# Interface substitutions in a nanobody designed against a nuclear transport factor 2 family protein

The target was a nuclear transport factor 2 family protein from Flavobacterium.

Target sequence: MTNVEQIQNFYASENFRNLKLVDVLFHEDVVIEWNSTIGFFKYNKEDVMKFSKELYENYVSSNVEIRTIFGEGNEVVVRYNYFASTIENPTEMILITQIMVIWEFRDGKIIKGYQCSHLG

Starting nanobody, numbered sequentially along the chain: QWQLVESGGGLVQAGGSLRLSCTASGFTHRPIGMAWYRQTAGNEREWVAFILFSSLINYAKSVKGRFTISRDNAKNTVYLQMNSLKPEDTAVYYCATAGVDRNRREELHWGQGTPVTVSS

Folding the sequences together gives this model.
């Protein structure tokens, strides 16, 4: 399975909401640099696992709309929209965030992430 | 429209403590993240701390170990516990969030600020 195919399958399944898949896909030494509208974050593996649990607990369902995806060497570039339904309105999917991210692979796992997000 | 109201500022001696609060209202769903910023006269607002969901937290180097951010999702309130205060912590403290307002537009929303003065 190529790095692009792994990322496509990740987002098509439950994405970050799938704690078991996140644990397998992300390297123990992963570092994610995330520039968001309200701040910069640097996440390690423990932070990614917390994010996965929080995302699952705060939303009833989700849908990832991939707008751009391609791979070059050990990197995969993804631009996507994240939609979710809230506990307050479980039947309405709303746009949560728009993301561009570069995932860097080593030994078949994500070792580095460079993420920017925008709410729209 | 989103409204953010800070409280808890005041005058305190160096080495003392203050607890700031920020209550959010007027949104259709809970903001995913909340941040604290501060501003001294003649300077740009600087980021202090951030909380995503309830457990993903980051601090500016200048406050790490002295300040604690926390959140009560039931009250839509974020807190900043400031301990071991120094004169250089003197500033107007703002809470902020980025989110989709009732018009489905991305905006960075600010509170009115709460002044904090730390005397030597």
């Amino acid at each position: 399975m190529t790095n692009v195919e792994q990322i496509q399958n990740f987002y098509a399944s439950e994405n970050f909401r799938n704690l078991k898949l996140v644990d397998v896909l992300f390297h123990e030494d992963v570092v994610i640099e995330w520039n968001s509208t309200i701040g910069f974050f640097k996440y390690n593996k423990e932070d990614v696992m917390k994010f996965s649990k929080e995302l699952y607990e705060n939303y009833v369902s989700s849908n990832v709309e991939i707008r751009t995806i391609f791979g070059e060497g050990n990197e995969v570039v993804v631009r996507y929209n994240y939609f979710a339904s809230t506990i307050e309105n479980p039947t309405e999917m709303i746009l949560i965030t728009q993301i561009m991210v570069i995932w860097e692979f080593r030994d078949g796992k994500i070792i580095k992430g460079y993420q920017c997000s925008h709410l729209g | 429209q989103w409204q953010l109201v800070e409280s808890g500022g005041g005058l305190v001696q160096a080495g003392g403590s203050l607890r700031l609060s920020c209550t959010a209202s007027g949104f259709t769903h809970r903001p995913i993240g909340m941040a604290w910023y501060r501003q001294t006269a003649g300077n740009e607002r600087e980021w202090v701390a951030f909380i995503l969901f309830s457990s993903l937290i980051n601090y500016a180097k200048s406050v790490k170990g002295r300040f604690t951010i926390s959140r009560d999702n039931a009250k839509n309130t974020v807190y900043l516990q400031m301990n071991s205060l120094k004169p250089e912590d003197t500033a107007v403290y703002y809470c902020a969030t980025a989110g989709v307002d009732r018009n489905r537009r991305e905006e960075l929303h600010w509170g009115q600020g709460t002044p904090v003065t730390v005397s030597s």

All structures and changes in binding were predicted computationally, and none was measured.

## CDR3 and the neighbouring loops

With p.Ala98Val and p.Glu106Ala swapped in, the nanobody ended up a far stronger predicted binder. Val98 packed against target Ile38 and Leu119, whereas alanine had met Thr37. Position 106 exchanged hydrogen bonds to target Thr37 and His118 for backbone pairing with Leu95 and Gly120 and packing against Ile96. Nonpolar contact and backbone pairing probably suited this surface, although neither substitution was tested alone. This design became the baseline, the best so far and the parent of subsequent variants.

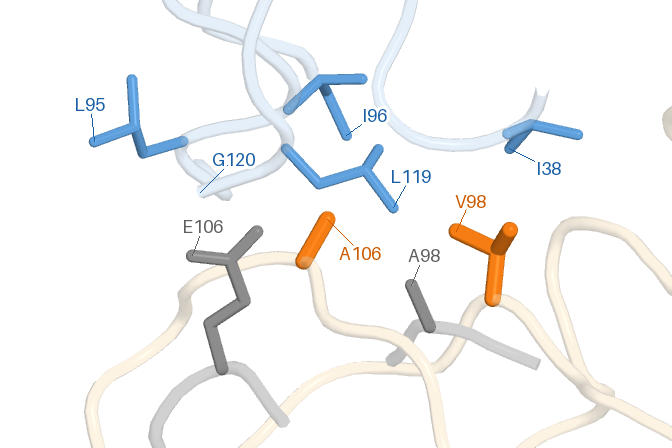
Substitutions p.Glu106Ala and p.Ala98Val (old side chains gray, new orange) beside target Ile38, Leu95, Ile96, Leu119 and Gly120 (blue), with the old binder overlaid on the new pose. Here and below, any dashes link polar atoms that lie close in one sampled model; some don't hold up in repeat predictions, and the text doesn't count them.

For the binder carrying p.Ser54His, p.Asn58Trp, p.Arg105Thr and p.Leu108Ile, predicted association was on par with the baseline, which was retained. Trp58 lay against target Trp34, Phe41 and Tyr43, and Ile108 met Thr37 instead of Leu119. Thr105 lost the arginine's contacts with target Leu95 and Gly120, so gains in CDR2 may have offset losses in CDR3.

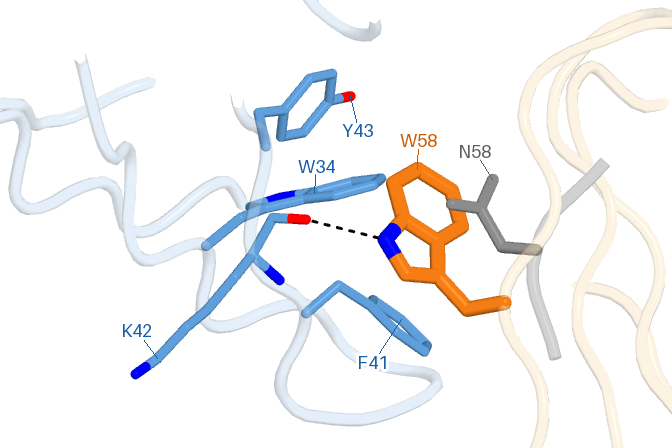
Substitution p.Asn58Trp beside target Trp34, Phe41, Lys42 and Tyr43.

In models of the complex, the variant with p.His29Tyr and p.Glu107Gly bound about as favorably as the baseline and was not kept. Position 29 traded target Glu88 for Asn89, Ile94 and a hydrogen bond to Glu92, without evident net benefit. Position 107 still only grazed target Leu119.

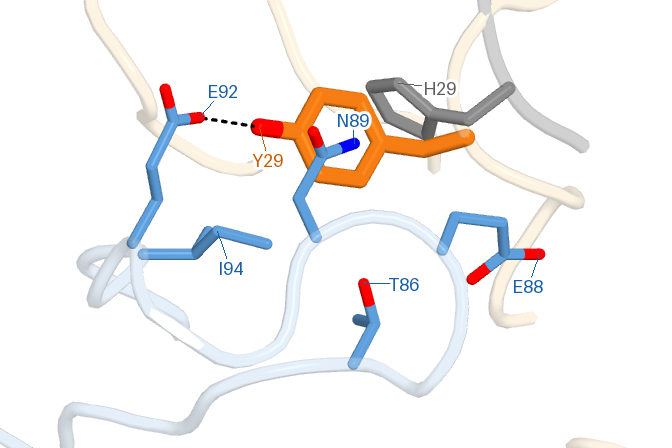
Substitution p.His29Tyr beside target Glu88, Asn89, Glu92 and Ile94.

Versus the baseline, p.Arg105Leu was predicted to bind far worse. Leucine abandoned target Leu95 and Gly120, and binder Arg104 lost its backbone pairing with Leu95. Arginine may have helped seat the loop, although the earlier Thr105 combination had tolerated similar losses.

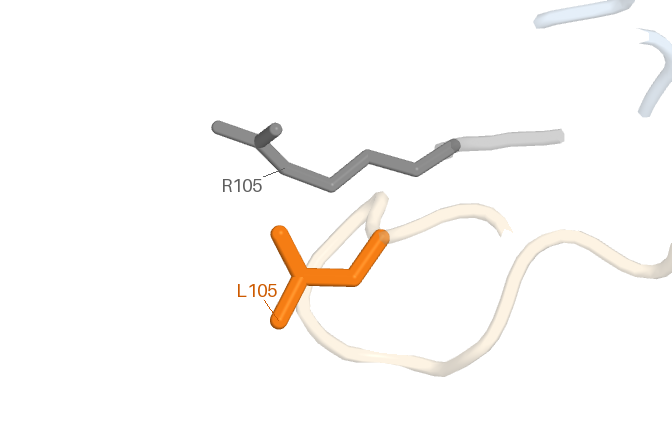
Substitution p.Arg105Leu, with the old binder overlaid on the new pose.

Relative to the baseline, p.Arg105Trp greatly weakened the modelled association. Tryptophan found no lasting contact, the pose shifted, and binder Val100 and Arg104 left target Ile94 and Glu92, respectively. Hydrophobic bulk seemed a poor replacement for the flexible, charged arginine.

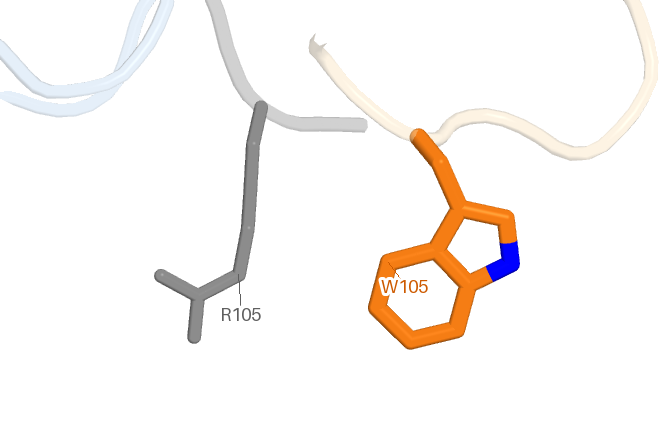
Substitution p.Arg105Trp, with the old binder overlaid on the new pose.

Together, p.Phe50Leu, p.Asn58Trp, p.Arg104Tyr and p.Ala106Met left predicted affinity lower. Leu50 and Trp58 maintained packing around target Phe41, but Tyr104 and Met106 both lacked the earlier backbone pairing with target Leu95. Disruption of that pairing was a plausible cause, though no single substitution could be blamed.

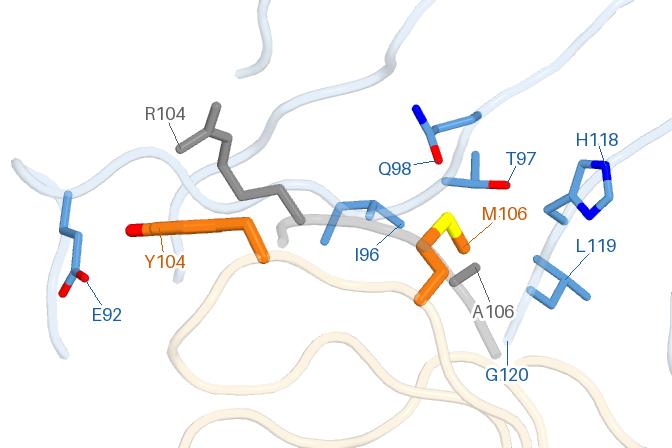
Substitutions p.Ala106Met and p.Arg104Tyr near target Glu92, Ile96, Leu119 and Gly120, with the old binder overlaid on the new pose.

Swapping in p.Leu108Asn gave a far weaker predicted binder. Leucine had rested on target Leu119, whereas the polar asparagine had no stable partner, and binder Tyr37 lost its hydrogen bond to the target Ile38 backbone. Given the earlier tolerance of isoleucine, position 108 appeared to prefer an aliphatic side chain.

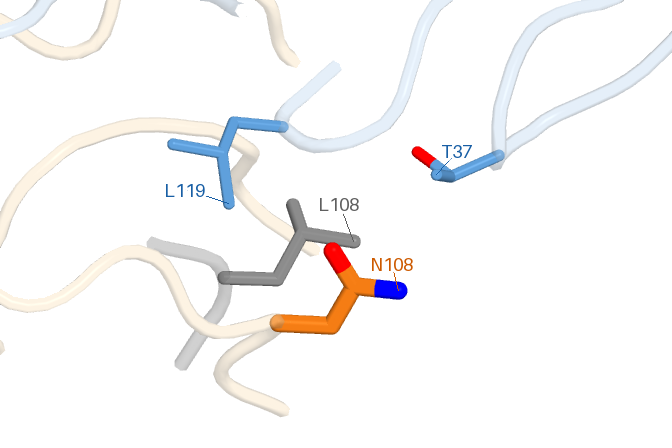
Substitution p.Leu108Asn beside target Thr37 and Leu119.

## CDR2 at the target helix and CDR1 at the target loop

For the binder carrying p.Leu52Phe, computed association was favored over the baseline. Leucine had touched only target Phe51, while the larger ring also reached Glu54 and Leu55, and binder residues 53, 54 and 56 gained main-chain hydrogen bonds to Glu54. Phenylalanine probably fitted the helix more closely, and it was carried forward.

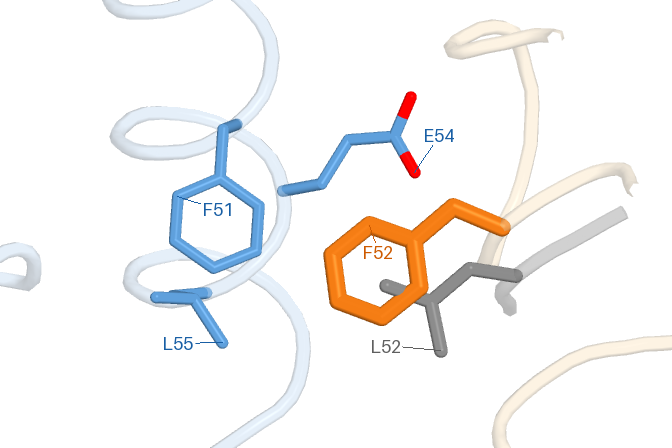
Substitution p.Leu52Phe beside target Phe51, Glu54 and Leu55.

In the modelled complex, the design combining p.Thr28Ala, p.His29Tyr, p.Gly99Asn and p.Glu107Arg bound more favorably and became the baseline. Tyr29 kept the histidine's hydrogen bond to target Asn89 and added packing against Thr86 and Glu88. Arg107 bonded to the target Leu119 backbone, and binder Arg30 gained a salt bridge with target Glu88. Ala28 and Asn99 made little or no contact, but individual contributions were not resolved.

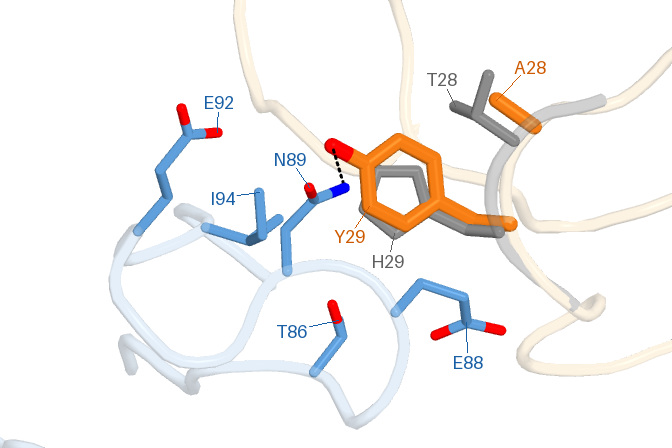
Substitutions p.His29Tyr and p.Thr28Ala beside target Thr86, Glu88 and Asn89.

Against this baseline, the design with p.Tyr29Arg, p.Phe52Ile, p.Arg105Gln and p.Leu108Tyr was predicted to bind far worse. It could not be placed reliably on the target, so contacts offered no explanation.

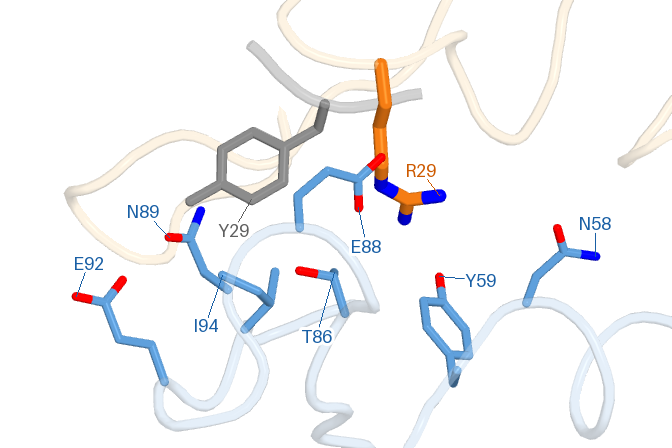
Substitution p.Tyr29Arg, overlaid on the earlier design's pose, near target Thr86, Glu88 and Asn89.

Relative to the baseline, p.Tyr29Thr with p.Phe52Ile weakened the predicted association. Thr29 retained only target Glu88, and Ile52 met target Phe41 instead of the helix. The salt bridge from binder Arg30 also disappeared. Either of the shorter, β-branched side chains may have lacked the necessary reach.

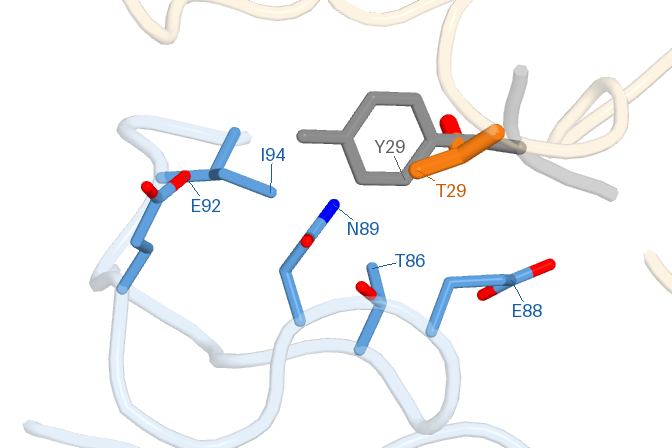
Substitution p.Tyr29Thr beside target Thr86, Glu88 and Asn89.

On its own, p.Phe52Arg seemed to leave computed affinity where it was, and the baseline stood. Arginine gave up packing against target Glu54 and Leu55 but kept Phe51 and added Trp34. Its long chain and flat guanidinium group can lie against aromatic rings, which may explain the tolerance.

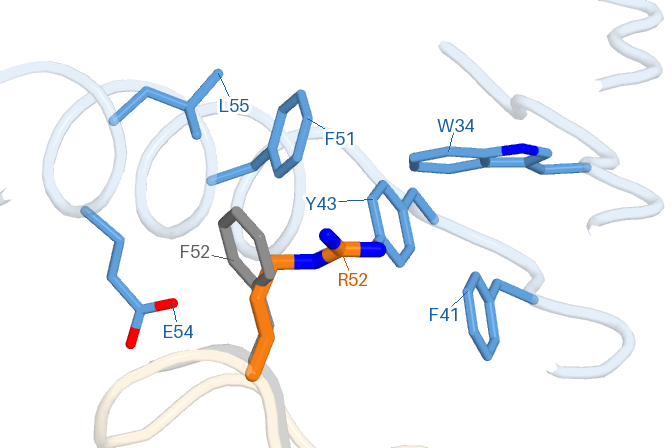
Substitution p.Phe52Arg beside target Trp34, Phe51, Glu54 and Leu55.

With p.Tyr29Val and p.Asn58Ser swapped in, the nanobody was expected to bind much like the baseline, and neither was kept. Val29 held target Thr86 and Glu88 without bonding to Asn89, and Ser58 still touched target Phe41. The tyrosine's hydrogen bond therefore appeared dispensable here.

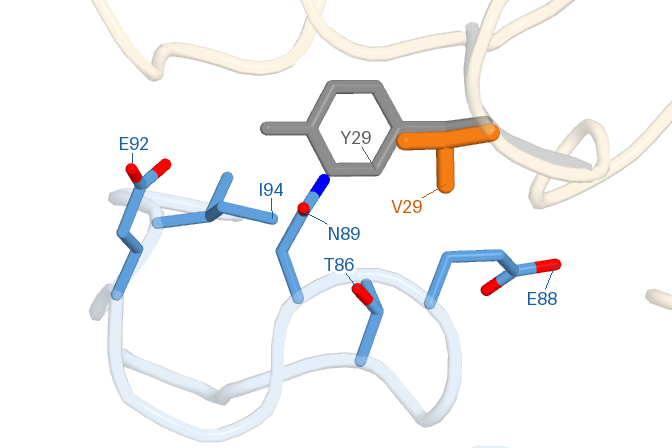
Substitution p.Tyr29Val beside target Thr86, Glu88 and Asn89.

For the binder carrying p.Phe52Met, p.Phe53Asn, p.Ile57Thr and p.Arg107Ser, predicted association was strongly disfavored relative to the baseline. Two rings that had faced the target helix were removed, but without a dependable model of the complex the cause remained uncertain.

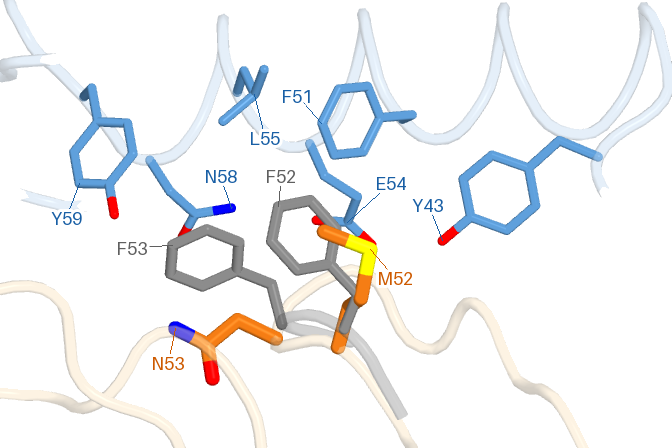
Substitutions p.Phe52Met and p.Phe53Asn, overlaid on the earlier design's pose, near target Phe51, Glu54, Leu55, Asn58 and Tyr59.

## Charged and polar positions

In the predicted complex, the p.Arg30Lys variant bound about as favorably as the baseline and was not adopted. Lysine preserved the hydrogen bonds to target Asn58 and Glu88 but not the salt bridge. That bridge may have mattered little, or new packing of binder Tyr29 against target Ile94 may have compensated.

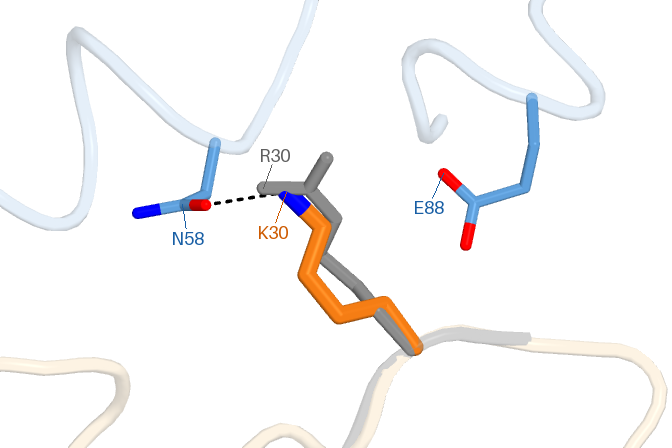
Substitution p.Arg30Lys beside target Asn58 and Glu88.

Versus the baseline, p.Arg104Tyr was computed to bind about equally well and was not retained. Tyrosine lost the salt bridge to target Glu92 but kept the packing against Glu92 and Ile94 and the backbone pairing with Leu95. These contacts probably mattered more than charge.

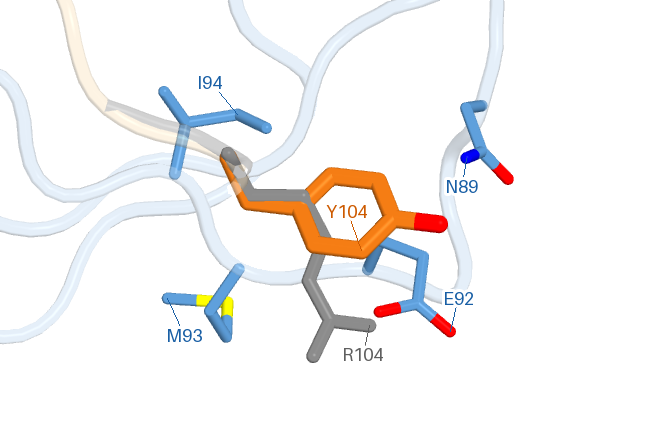
Substitution p.Arg104Tyr beside target Glu92, Met93 and Ile94.

Introducing p.Ser54Thr with p.Arg105Lys did not appreciably alter the predicted association, and the baseline remained. Thr54 reproduced the serine's hydrogen bonds to target Glu54, and Lys105 still lay against target Leu95, consistent with conservation of the hydroxyl group and the long basic chain.

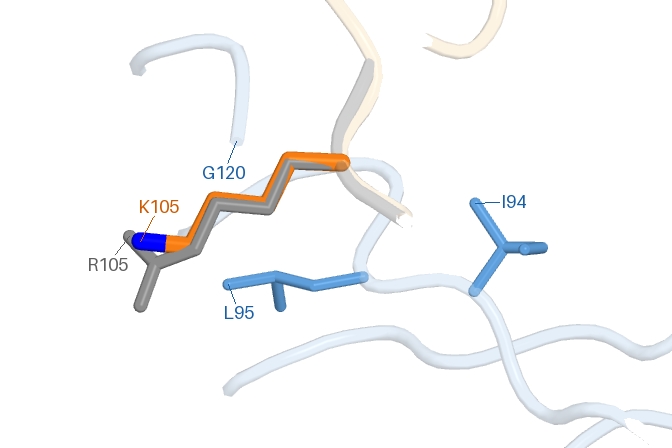
Substitution p.Arg105Lys beside target Ile94, Leu95 and Gly120.

## Aromatic positions in CDR1 and CDR2

The combination of p.Tyr29Trp, p.Phe53Leu, p.Ser55Thr and p.Leu56Ile left expected affinity far lower. Trp29 lost target Glu88, Leu53 lost target Tyr59, and Thr55 lost a main-chain hydrogen bond to target Glu54. Ile56 exchanged target Asp47 and Lys50 for Phe41. A looser fit along the helix may have contributed, although the substitutions were not separated.

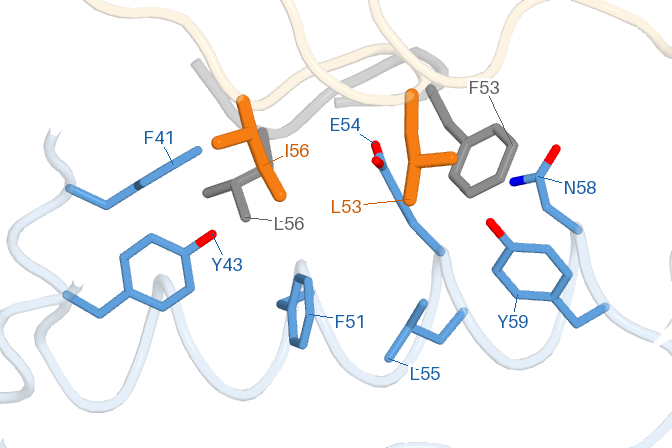
Substitutions p.Leu56Ile and p.Phe53Leu beside target Phe41, Tyr43, Phe51, Glu54, Asn58 and Tyr59.

Swapping in p.Tyr29Phe and p.Phe52Val produced a far weaker predicted binder. Phe29 touched target Asn89 and Ile94 but lost Thr86, Glu88 and the hydrogen bond, while Val52 made no persistent contact. As with isoleucine, a short branched residue at 52 may have fitted poorly, though both designs also altered position 29.

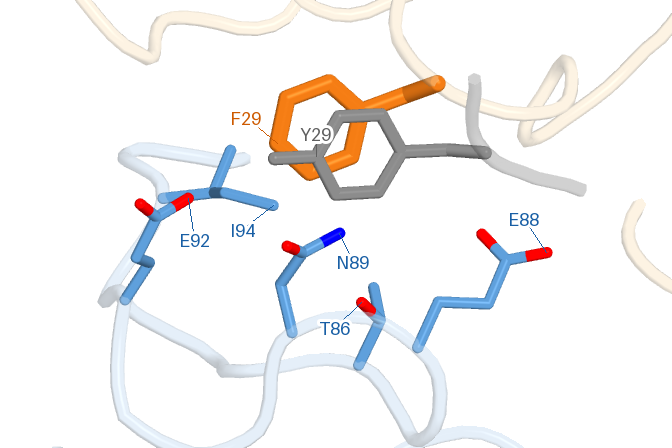
Substitution p.Tyr29Phe beside target Thr86, Glu88, Asn89 and Ile94.

## The whole interface

The best design carried p.Thr28Ala, p.His29Tyr, p.Leu52Phe, p.Ala98Val, p.Gly99Asn, p.Glu106Ala and p.Glu107Arg. Its interface was modelled with confidence, and it was predicted to bind far better than the starting nanobody.

Final sequence: QWQLVESGGGLVQAGGSLRLSCTASGFAYRPIGMAWYRQTAGNEREWVAFIFFSSLINYAKSVKGRFTISRDNAKNTVYLQMNSLKPEDTAVYYCATVNVDRNRRARLHWGQGTPVTVSS

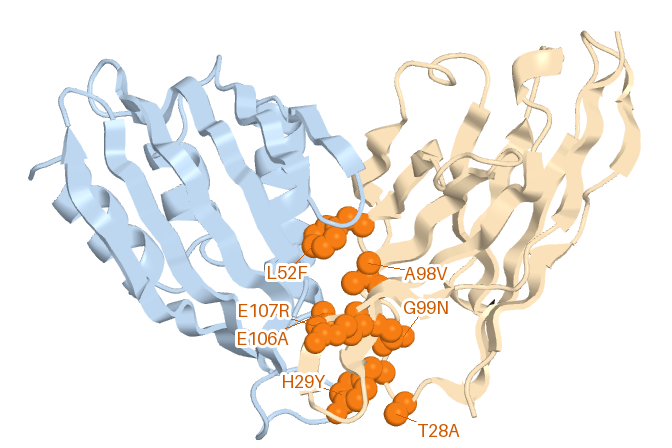
The final complex, with the target pale blue, the binder pale orange and side chains that differ from the start as orange spheres.

In CDR3, the predictions favored backbone pairing of binder residues 104 and 106 with target Leu95, with valine at 98 and alanine at 106 packing against target Ile38, Leu119 and Ile96. Position 104 accepted arginine or tyrosine, 105 suited arginine or lysine, and 108 suited an aliphatic residue. Nearby, binder Trp47 and Phe50 covered target Ile38 and Phe41.

Along the target helix, the predictions favored phenylalanine or arginine at binder position 52, with Phe53 and Leu56 retained and small hydroxyl side chains at 54 and 55 bonding to target Glu54. Position 29 accommodated tyrosine or valine against target Thr86 and Glu88, and the salt bridges from binder residues 30 and 104 appeared individually dispensable.

The predictions argued most directly against leucine or tryptophan at binder position 105 and asparagine at 108. Combined substitutions also cautioned, less decisively, against short β-branched residues at 52, loss of the ring at 53 and a long side chain at 106.